Side-chain edits in a nanobody directed at a phosphopantetheine-binding protein

The target, a phosphopantetheine-binding protein, has the sequence MNSPWDPRFEALMRAALRLLEPDEPLLPDLPTTDYGLDSLAMVELLLGIEETYGIWIPDDVVEPGLFATPEMLWNTVAELCGSDSSSMT

The binder is a nanobody with the starting sequence EVQLVESGGGLVQPGRSLTLSCAASGFTVSGQKVGWYRQAPGKQRELVAAIVTWIQAYIDSVRGRFTISRDNAKNSIYLQMNSLRPEDTALYYCARWAADERTRLLVTYWGQGTQVTVSS

Residues are numbered sequentially along each chain, without an antibody scheme. The site on the target includes a helical stretch bearing Ser39 and the nonpolar Leu40, Met42, Val43 and Leu47, followed by the acidic Glu50 and Glu51. It continues through a mostly loop segment containing Trp56, Asp59 and Val62. All structures and binding effects described here are computed, not measured. Each design is built on and compared with the template, the best sequence up to that point.

The first design changes alanine 98 to glycine in CDR3, where the alanine grazes target Trp56. The result is likely on par with the template, which is retained. Gly98 has no lasting contact, while binder Leu106 gains one with target Glu50. The lost methyl group seems to contribute little.

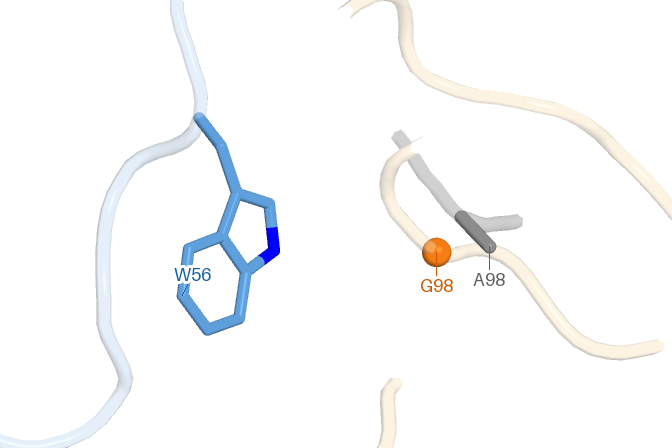
Alanine 98 to glycine beside target Trp56, with the old side chain in gray, the new in orange and target residues in blue. In every panel, a dashed line is a polar contact in that particular model; the text counts only contacts that most of the models share.

The next design changes isoleucine 59 to methionine in CDR2 and tryptophan 97 to leucine in CDR3. The original residues rest on target Leu40 and Leu47, respectively. Following these edits, the target is predicted to be bound worse than by the template. No reliable pose emerges, and either disturbed hydrophobic contact could be responsible.

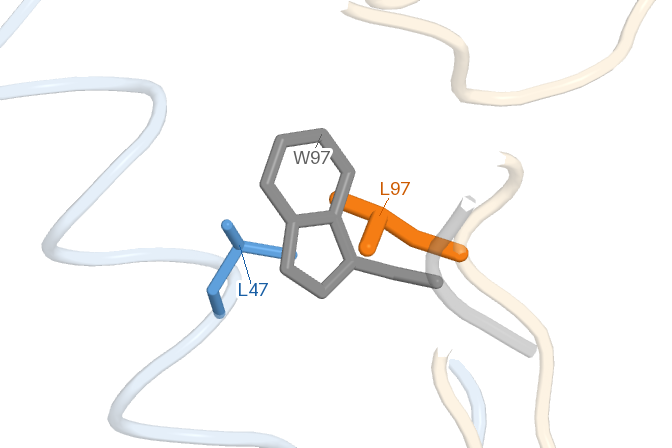
Tryptophan 97 to leucine, with target Leu47.

Alanine 57 to isoleucine in CDR2 is paired with leucine 106 to asparagine in CDR3. The alanine sits against target Ser39 and Leu40, and the leucine against target Leu47, Glu51 and Trp56. Against the template, the pair likely loses heavily on binding. The complex cannot be modelled with confidence, so added bulk at one position and added polarity at the other both remain possible causes.

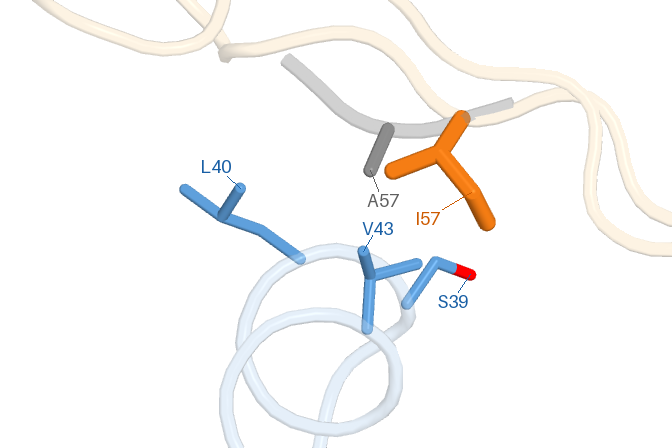
Alanine 57 to isoleucine, with target Ser39, Leu40 and Val43.

Within CDR2, isoleucine 55 to leucine accompanies glutamine 56 to histidine. The isoleucine lies across target Ser39, Met42 and Val43, whereas the glutamine only brushes Ser39. This binder is likely the equal of the template and does not replace it. Both new residues keep the old contacts, suggesting that a similarly sized aliphatic side chain can serve at position 55.

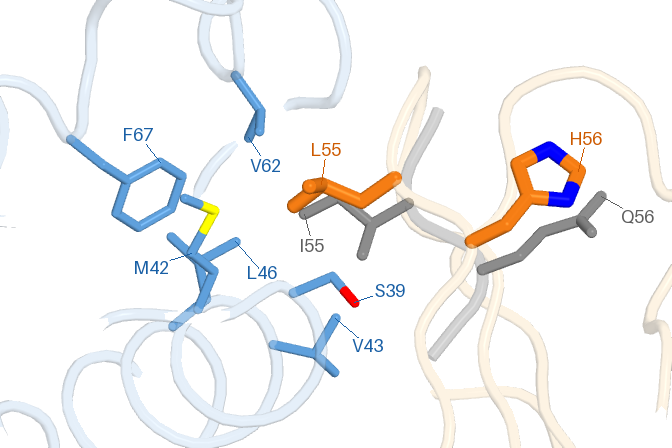
Isoleucine 55 to leucine and glutamine 56 to histidine, with target Ser39, Met42 and Val43.

Alanine 57 to leucine alters only the residue facing target Ser39 and Leu40. After this edit, the target is expected to be bound far worse than by the template. There is no dependable pose to inspect, but a leucine plausibly cannot fit where a methyl group meets the helix.

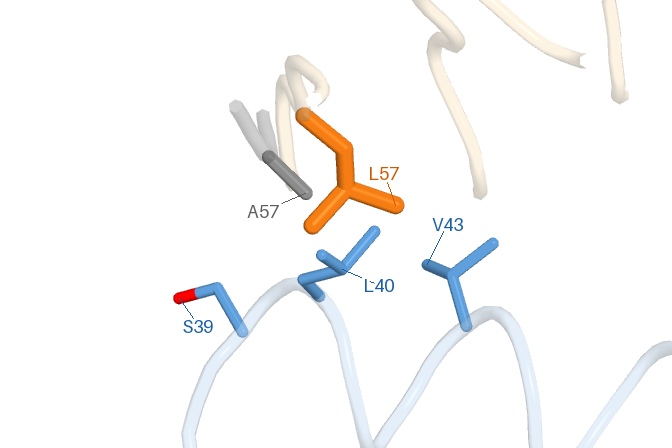
Alanine 57 to leucine, with target Ser39, Leu40 and Val43.

Another design combines isoleucine 55 to methionine, at target Ser39, Met42 and Val43, with leucine 106 to aspartate, at target Leu47, Glu51 and Trp56. It likely loses to the template on binding. Its geometry is uncertain. A carboxylate near the target's glutamates could be repelled, although the more flexible methionine may also carry a cost.

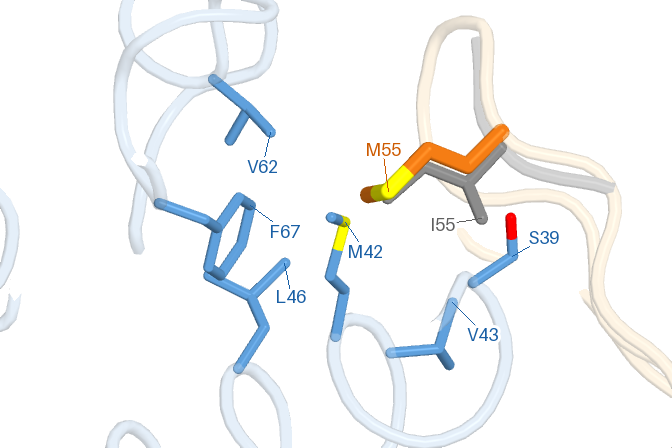
Isoleucine 55 to methionine, with target Ser39, Met42 and Val43.

Isoleucine 55 to arginine, over the same helical patch, comes with leucine 105 to tryptophan, at a CDR3 residue that skims target Gly54. These edits likely make a far poorer binder than the template. No trustworthy placement is found. Burying a charge against target Met42 and Val43 would be costly, but that effect cannot be separated from the tryptophan's bulk.

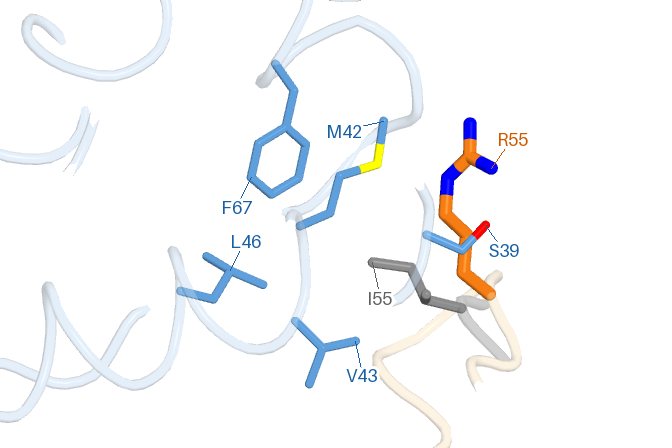
Isoleucine 55 to arginine, with target Ser39, Met42 and Val43.

Alanine 57 to histidine puts a ring in place of the methyl group beside target Ser39 and Leu40. Following this edit, the target is predicted to be bound far worse than by the template. The pose is again unresolved. Since aliphatic and polar replacements fare alike, size is the probable constraint.

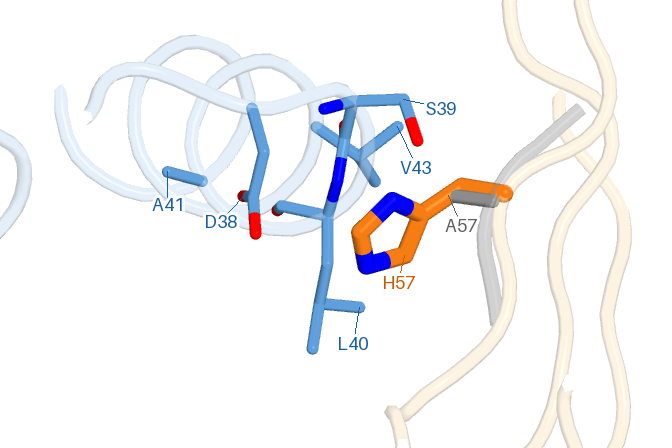
Alanine 57 to histidine, laid onto the template's pose, with target Ser39, Leu40 and Val43.

Tryptophan 54 to phenylalanine changes a CDR2 residue that hydrogen-bonds to the backbone of target Val62 and leans on Glu63 and Pro64. Against the template, the edit likely ties on binding, and it is not carried forward. Phe54 holds no stable contact in this model, so the contacts do not explain the tie.

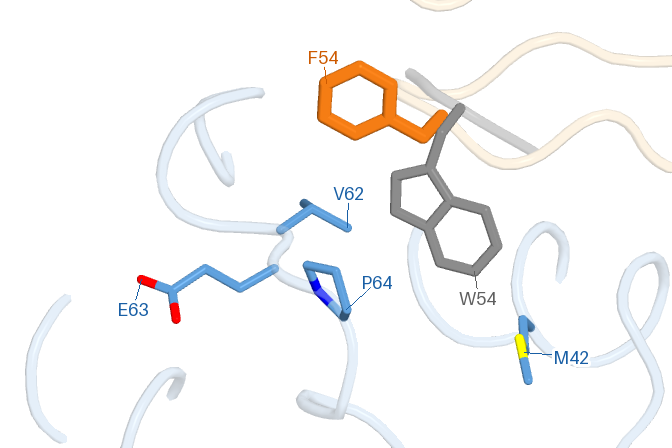
Tryptophan 54 to phenylalanine, with target Val62, Glu63 and Pro64.

Leucine 106 to proline replaces the side chain touching target Leu47, Glu51 and Trp56. This is likely a better binder, and it becomes the template. Pro106 settles against target Glu50 and Gly54, where the helix gives way to a loop. Its compact ring may suit that corner, and its restricted backbone may steady CDR3.

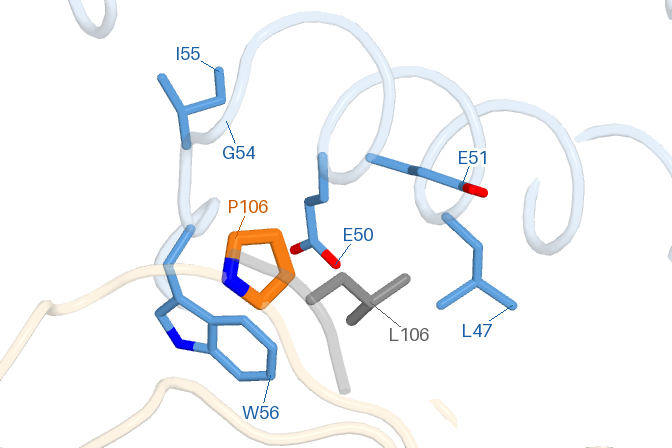
Leucine 106 to proline, with target Leu47, Glu50, Glu51, Gly54 and Trp56.

On this background, glutamine 32 to serine in CDR1 joins tryptophan 54 to phenylalanine. The glutamine has no persistent partner, while the tryptophan engages target Val62, Glu63 and Pro64. The target is expected to be bound about as well as by the template, which stands. Here Phe54 touches those same residues without the hydrogen bond, suggesting that the bond is dispensable.

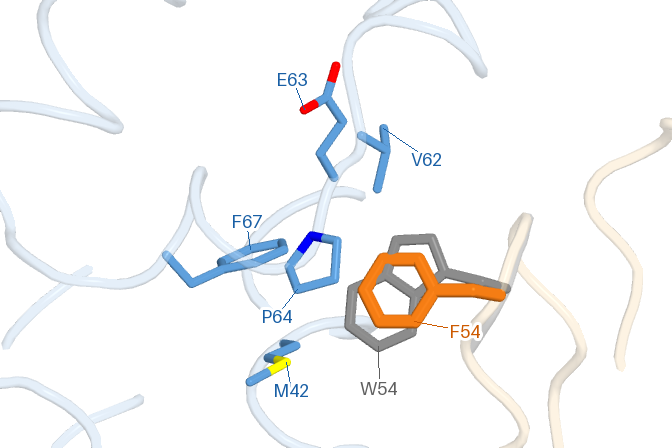
Tryptophan 54 to phenylalanine, with target Met42, Val62, Glu63, Pro64 and Phe67.

Glycine 31 to arginine in CDR1 is combined with isoleucine 55 to histidine. The glycine lightly meets target Asp59, and the isoleucine covers target Ser39, Met42, Val43 and, in this template, Phe67. The pair likely loses on binding. Arg31 remains marginal, His55 keeps only Ser39, and binder Thr53 and Trp54 lose packing against target Val62 and Glu63, although binder Pro106 gains target Ile55. Reduced nonpolar burial is a reasonable explanation, but neither edit is tested alone.

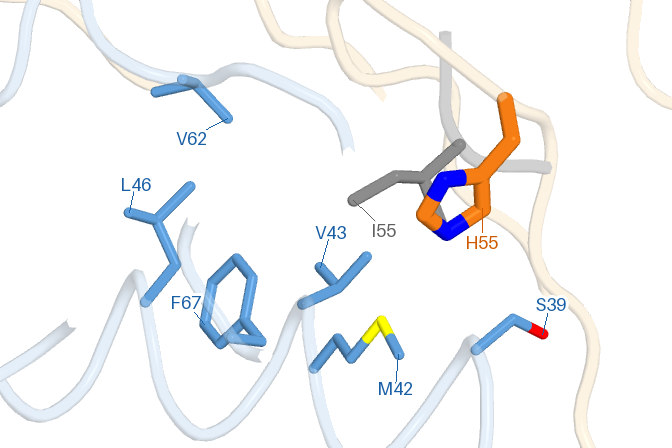
Isoleucine 55 to histidine, with target Ser39, Met42, Val43 and Phe67.

Threonine 53 to tyrosine enlarges a CDR2 residue lying against target Asp59 and Val62. The result is likely a poorer binder than the template. Tyr53 keeps both partners, reaches target Leu46 and hydrogen-bonds to the backbone of target Ile57. However, binder Ala50 leaves target Val43, and binder Trp54 loses its hydrogen bond. The ring may win its contacts by displacing the rest of the loop.

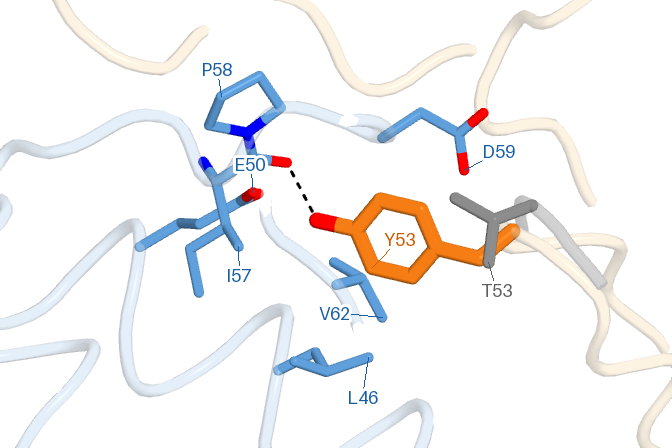
Threonine 53 to tyrosine, with target Leu46, Ile57, Asp59 and Val62.

Glutamine 56 to isoleucine is made together with arginine 104 to glycine in CDR3. The glutamine grazes target Ser39, and the arginine has no consistent contact. Following these edits, the target is predicted to be bound better, and both enter the template. Ile56 and Gly104 only brush target Ser39 and Trp56, respectively. Binder Asp60 is no longer close to the like-charged target Asp38, while binder Ala50 loses target Val43. Eased repulsion or a freer loop might help, but the contacts offer no clear explanation and neither edit can take the credit.

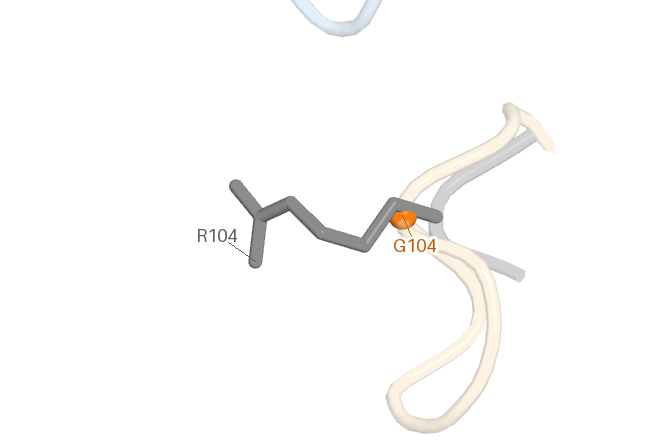
Arginine 104 to glycine, with no target residue near enough to draw.

Proline 106 to tyrosine changes the residue now resting on target Glu50, Gly54 and Ile55. Against the template, it likely loses on binding. Tyr106 contacts target Glu50 and Glu51, and binder Ala57 gains target Val43. Giving up the fit to the target's loop, along with proline's rigidity, probably outweighs these additions.

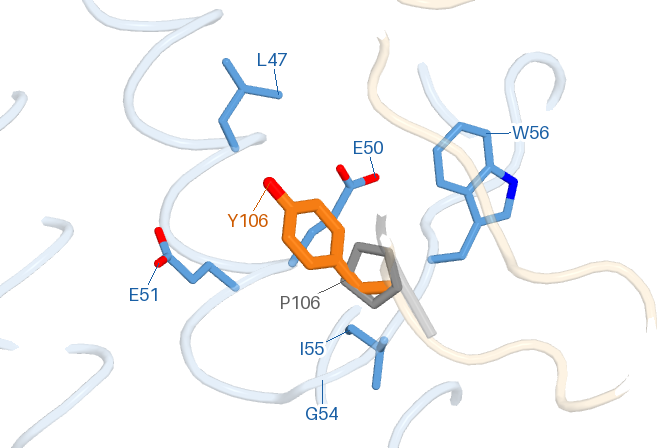
Proline 106 to tyrosine, with target Glu50, Glu51, Gly54 and Ile55.

Lysine 33 to arginine alters a CDR1 residue that forms a salt bridge with target Glu50, lies on Trp56 and hydrogen-bonds to the backbone of Ile57. This is likely a far better binder, and it becomes the template. Arg33 preserves those interactions and adds a salt bridge to target Asp59, though binder Trp54 and Ile55 lose touch with target Phe67. The broad guanidinium group appears able to span acidic partners that lysine's amine does not reach together.

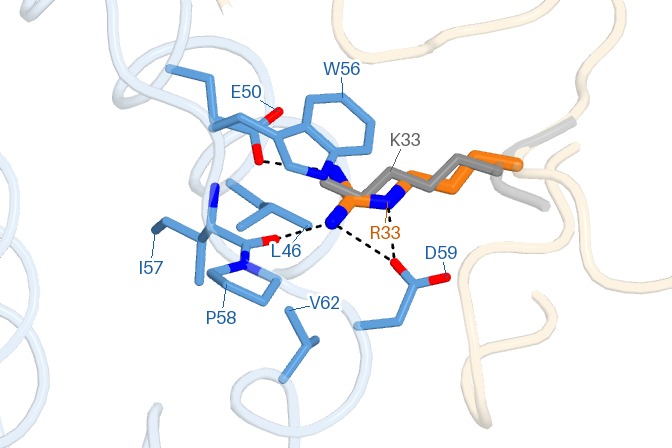
Lysine 33 to arginine, with target Glu50, Trp56, Ile57 and Asp59.

Threonine 53 to alanine trims the side chain at target Asp59 and Val62. The target is expected to be bound as well as by the template, so threonine stays. Ala53 maintains both contacts, while binder Pro106 loses target Ile55. A small residue seems sufficient here, with or without a hydroxyl.

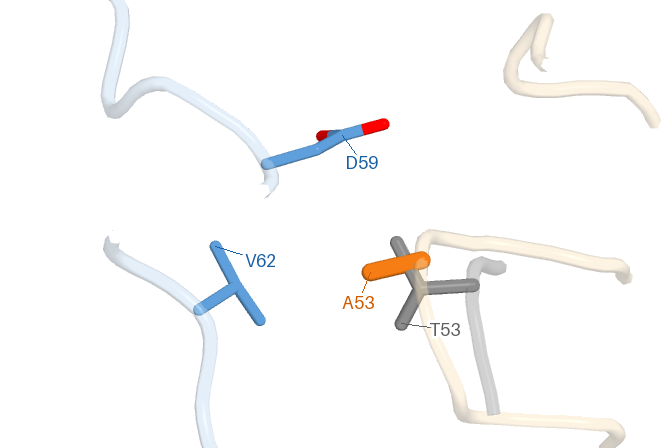
Threonine 53 to alanine, with target Asp59 and Val62.

Tryptophan 97 to valine shrinks the residue covering target Leu47. Against the template, the edit likely loses on binding. Val97 only just reaches target Leu47 and Trp56. The binder's own Leu47, in the framework, parts from target Leu40, and binder Pro106 exchanges target Gly54 for Trp56. The large indole probably fills space that a smaller side chain cannot, consistent with the earlier design containing Leu97.

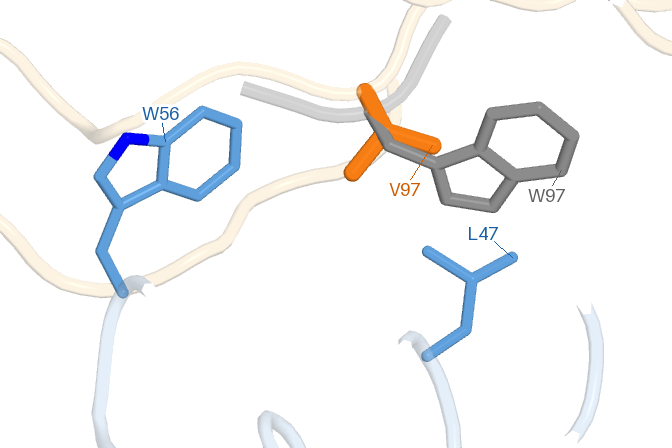
Tryptophan 97 to valine, with target Leu47 and Trp56.

Proline 106 to threonine introduces a hydroxyl at the position touching target Glu50, Gly54 and Ile55. It likely makes a poorer binder than the template. Thr106 meets target Glu50 and Trp56 and hydrogen-bonds to the backbone of target Ile55. That bond apparently does not make up for proline's shape and constraint.

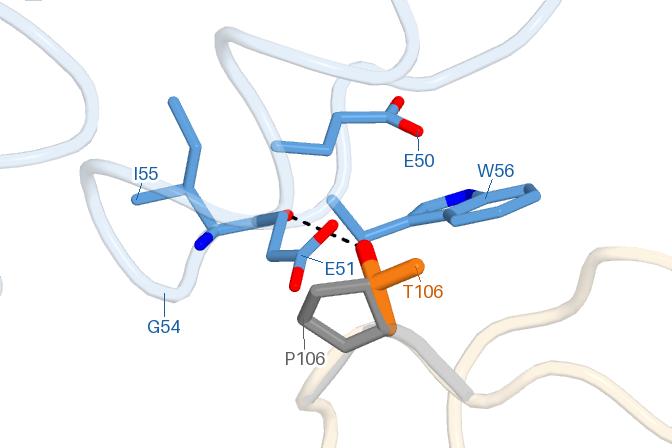
Proline 106 to threonine, with target Glu50, Gly54, Ile55 and Trp56.

The best design overall carries lysine 33 to arginine, glutamine 56 to isoleucine, arginine 104 to glycine and leucine 106 to proline. It is predicted to bind far better than the starting nanobody, through a confidently modelled interface. Its sequence is EVQLVESGGGLVQPGRSLTLSCAASGFTVSGQRVGWYRQAPGKQRELVAAIVTWIIAYIDSVRGRFTISRDNAKNSIYLQMNSLRPEDTALYYCARWAADERTGLPVTYWGQGTQVTVSS

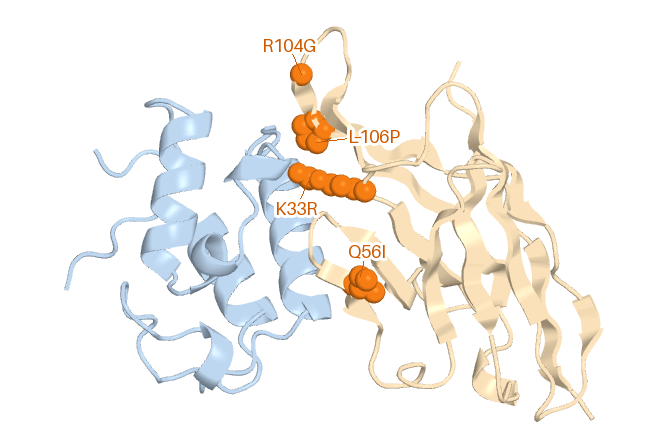
The final complex, with the target in pale blue, the binder in pale orange and side chains that differ from the start as orange spheres.

For this target, the predictions favor arginine at binder position 33, bridging target Glu50 and Asp59, and proline at 106, where the target's helix ends. Along the helix they favor nonpolar cover from the binder: tryptophan at 97, isoleucine or leucine at 55, and the small alanine at 57, with binder Leu47 and Ile59 meeting target Leu40. Binder position 53 accepts threonine or alanine, and 54 accepts tryptophan or phenylalanine. Ile56 and Gly104 in the binder are supported only as a pair. The predictions argue against bulk at binder positions 53 and 57, a smaller side chain at 97 and replacement of Pro106. Less firmly, because the evidence comes from combined edits, they also disfavor polar or charged side chains at binder position 55.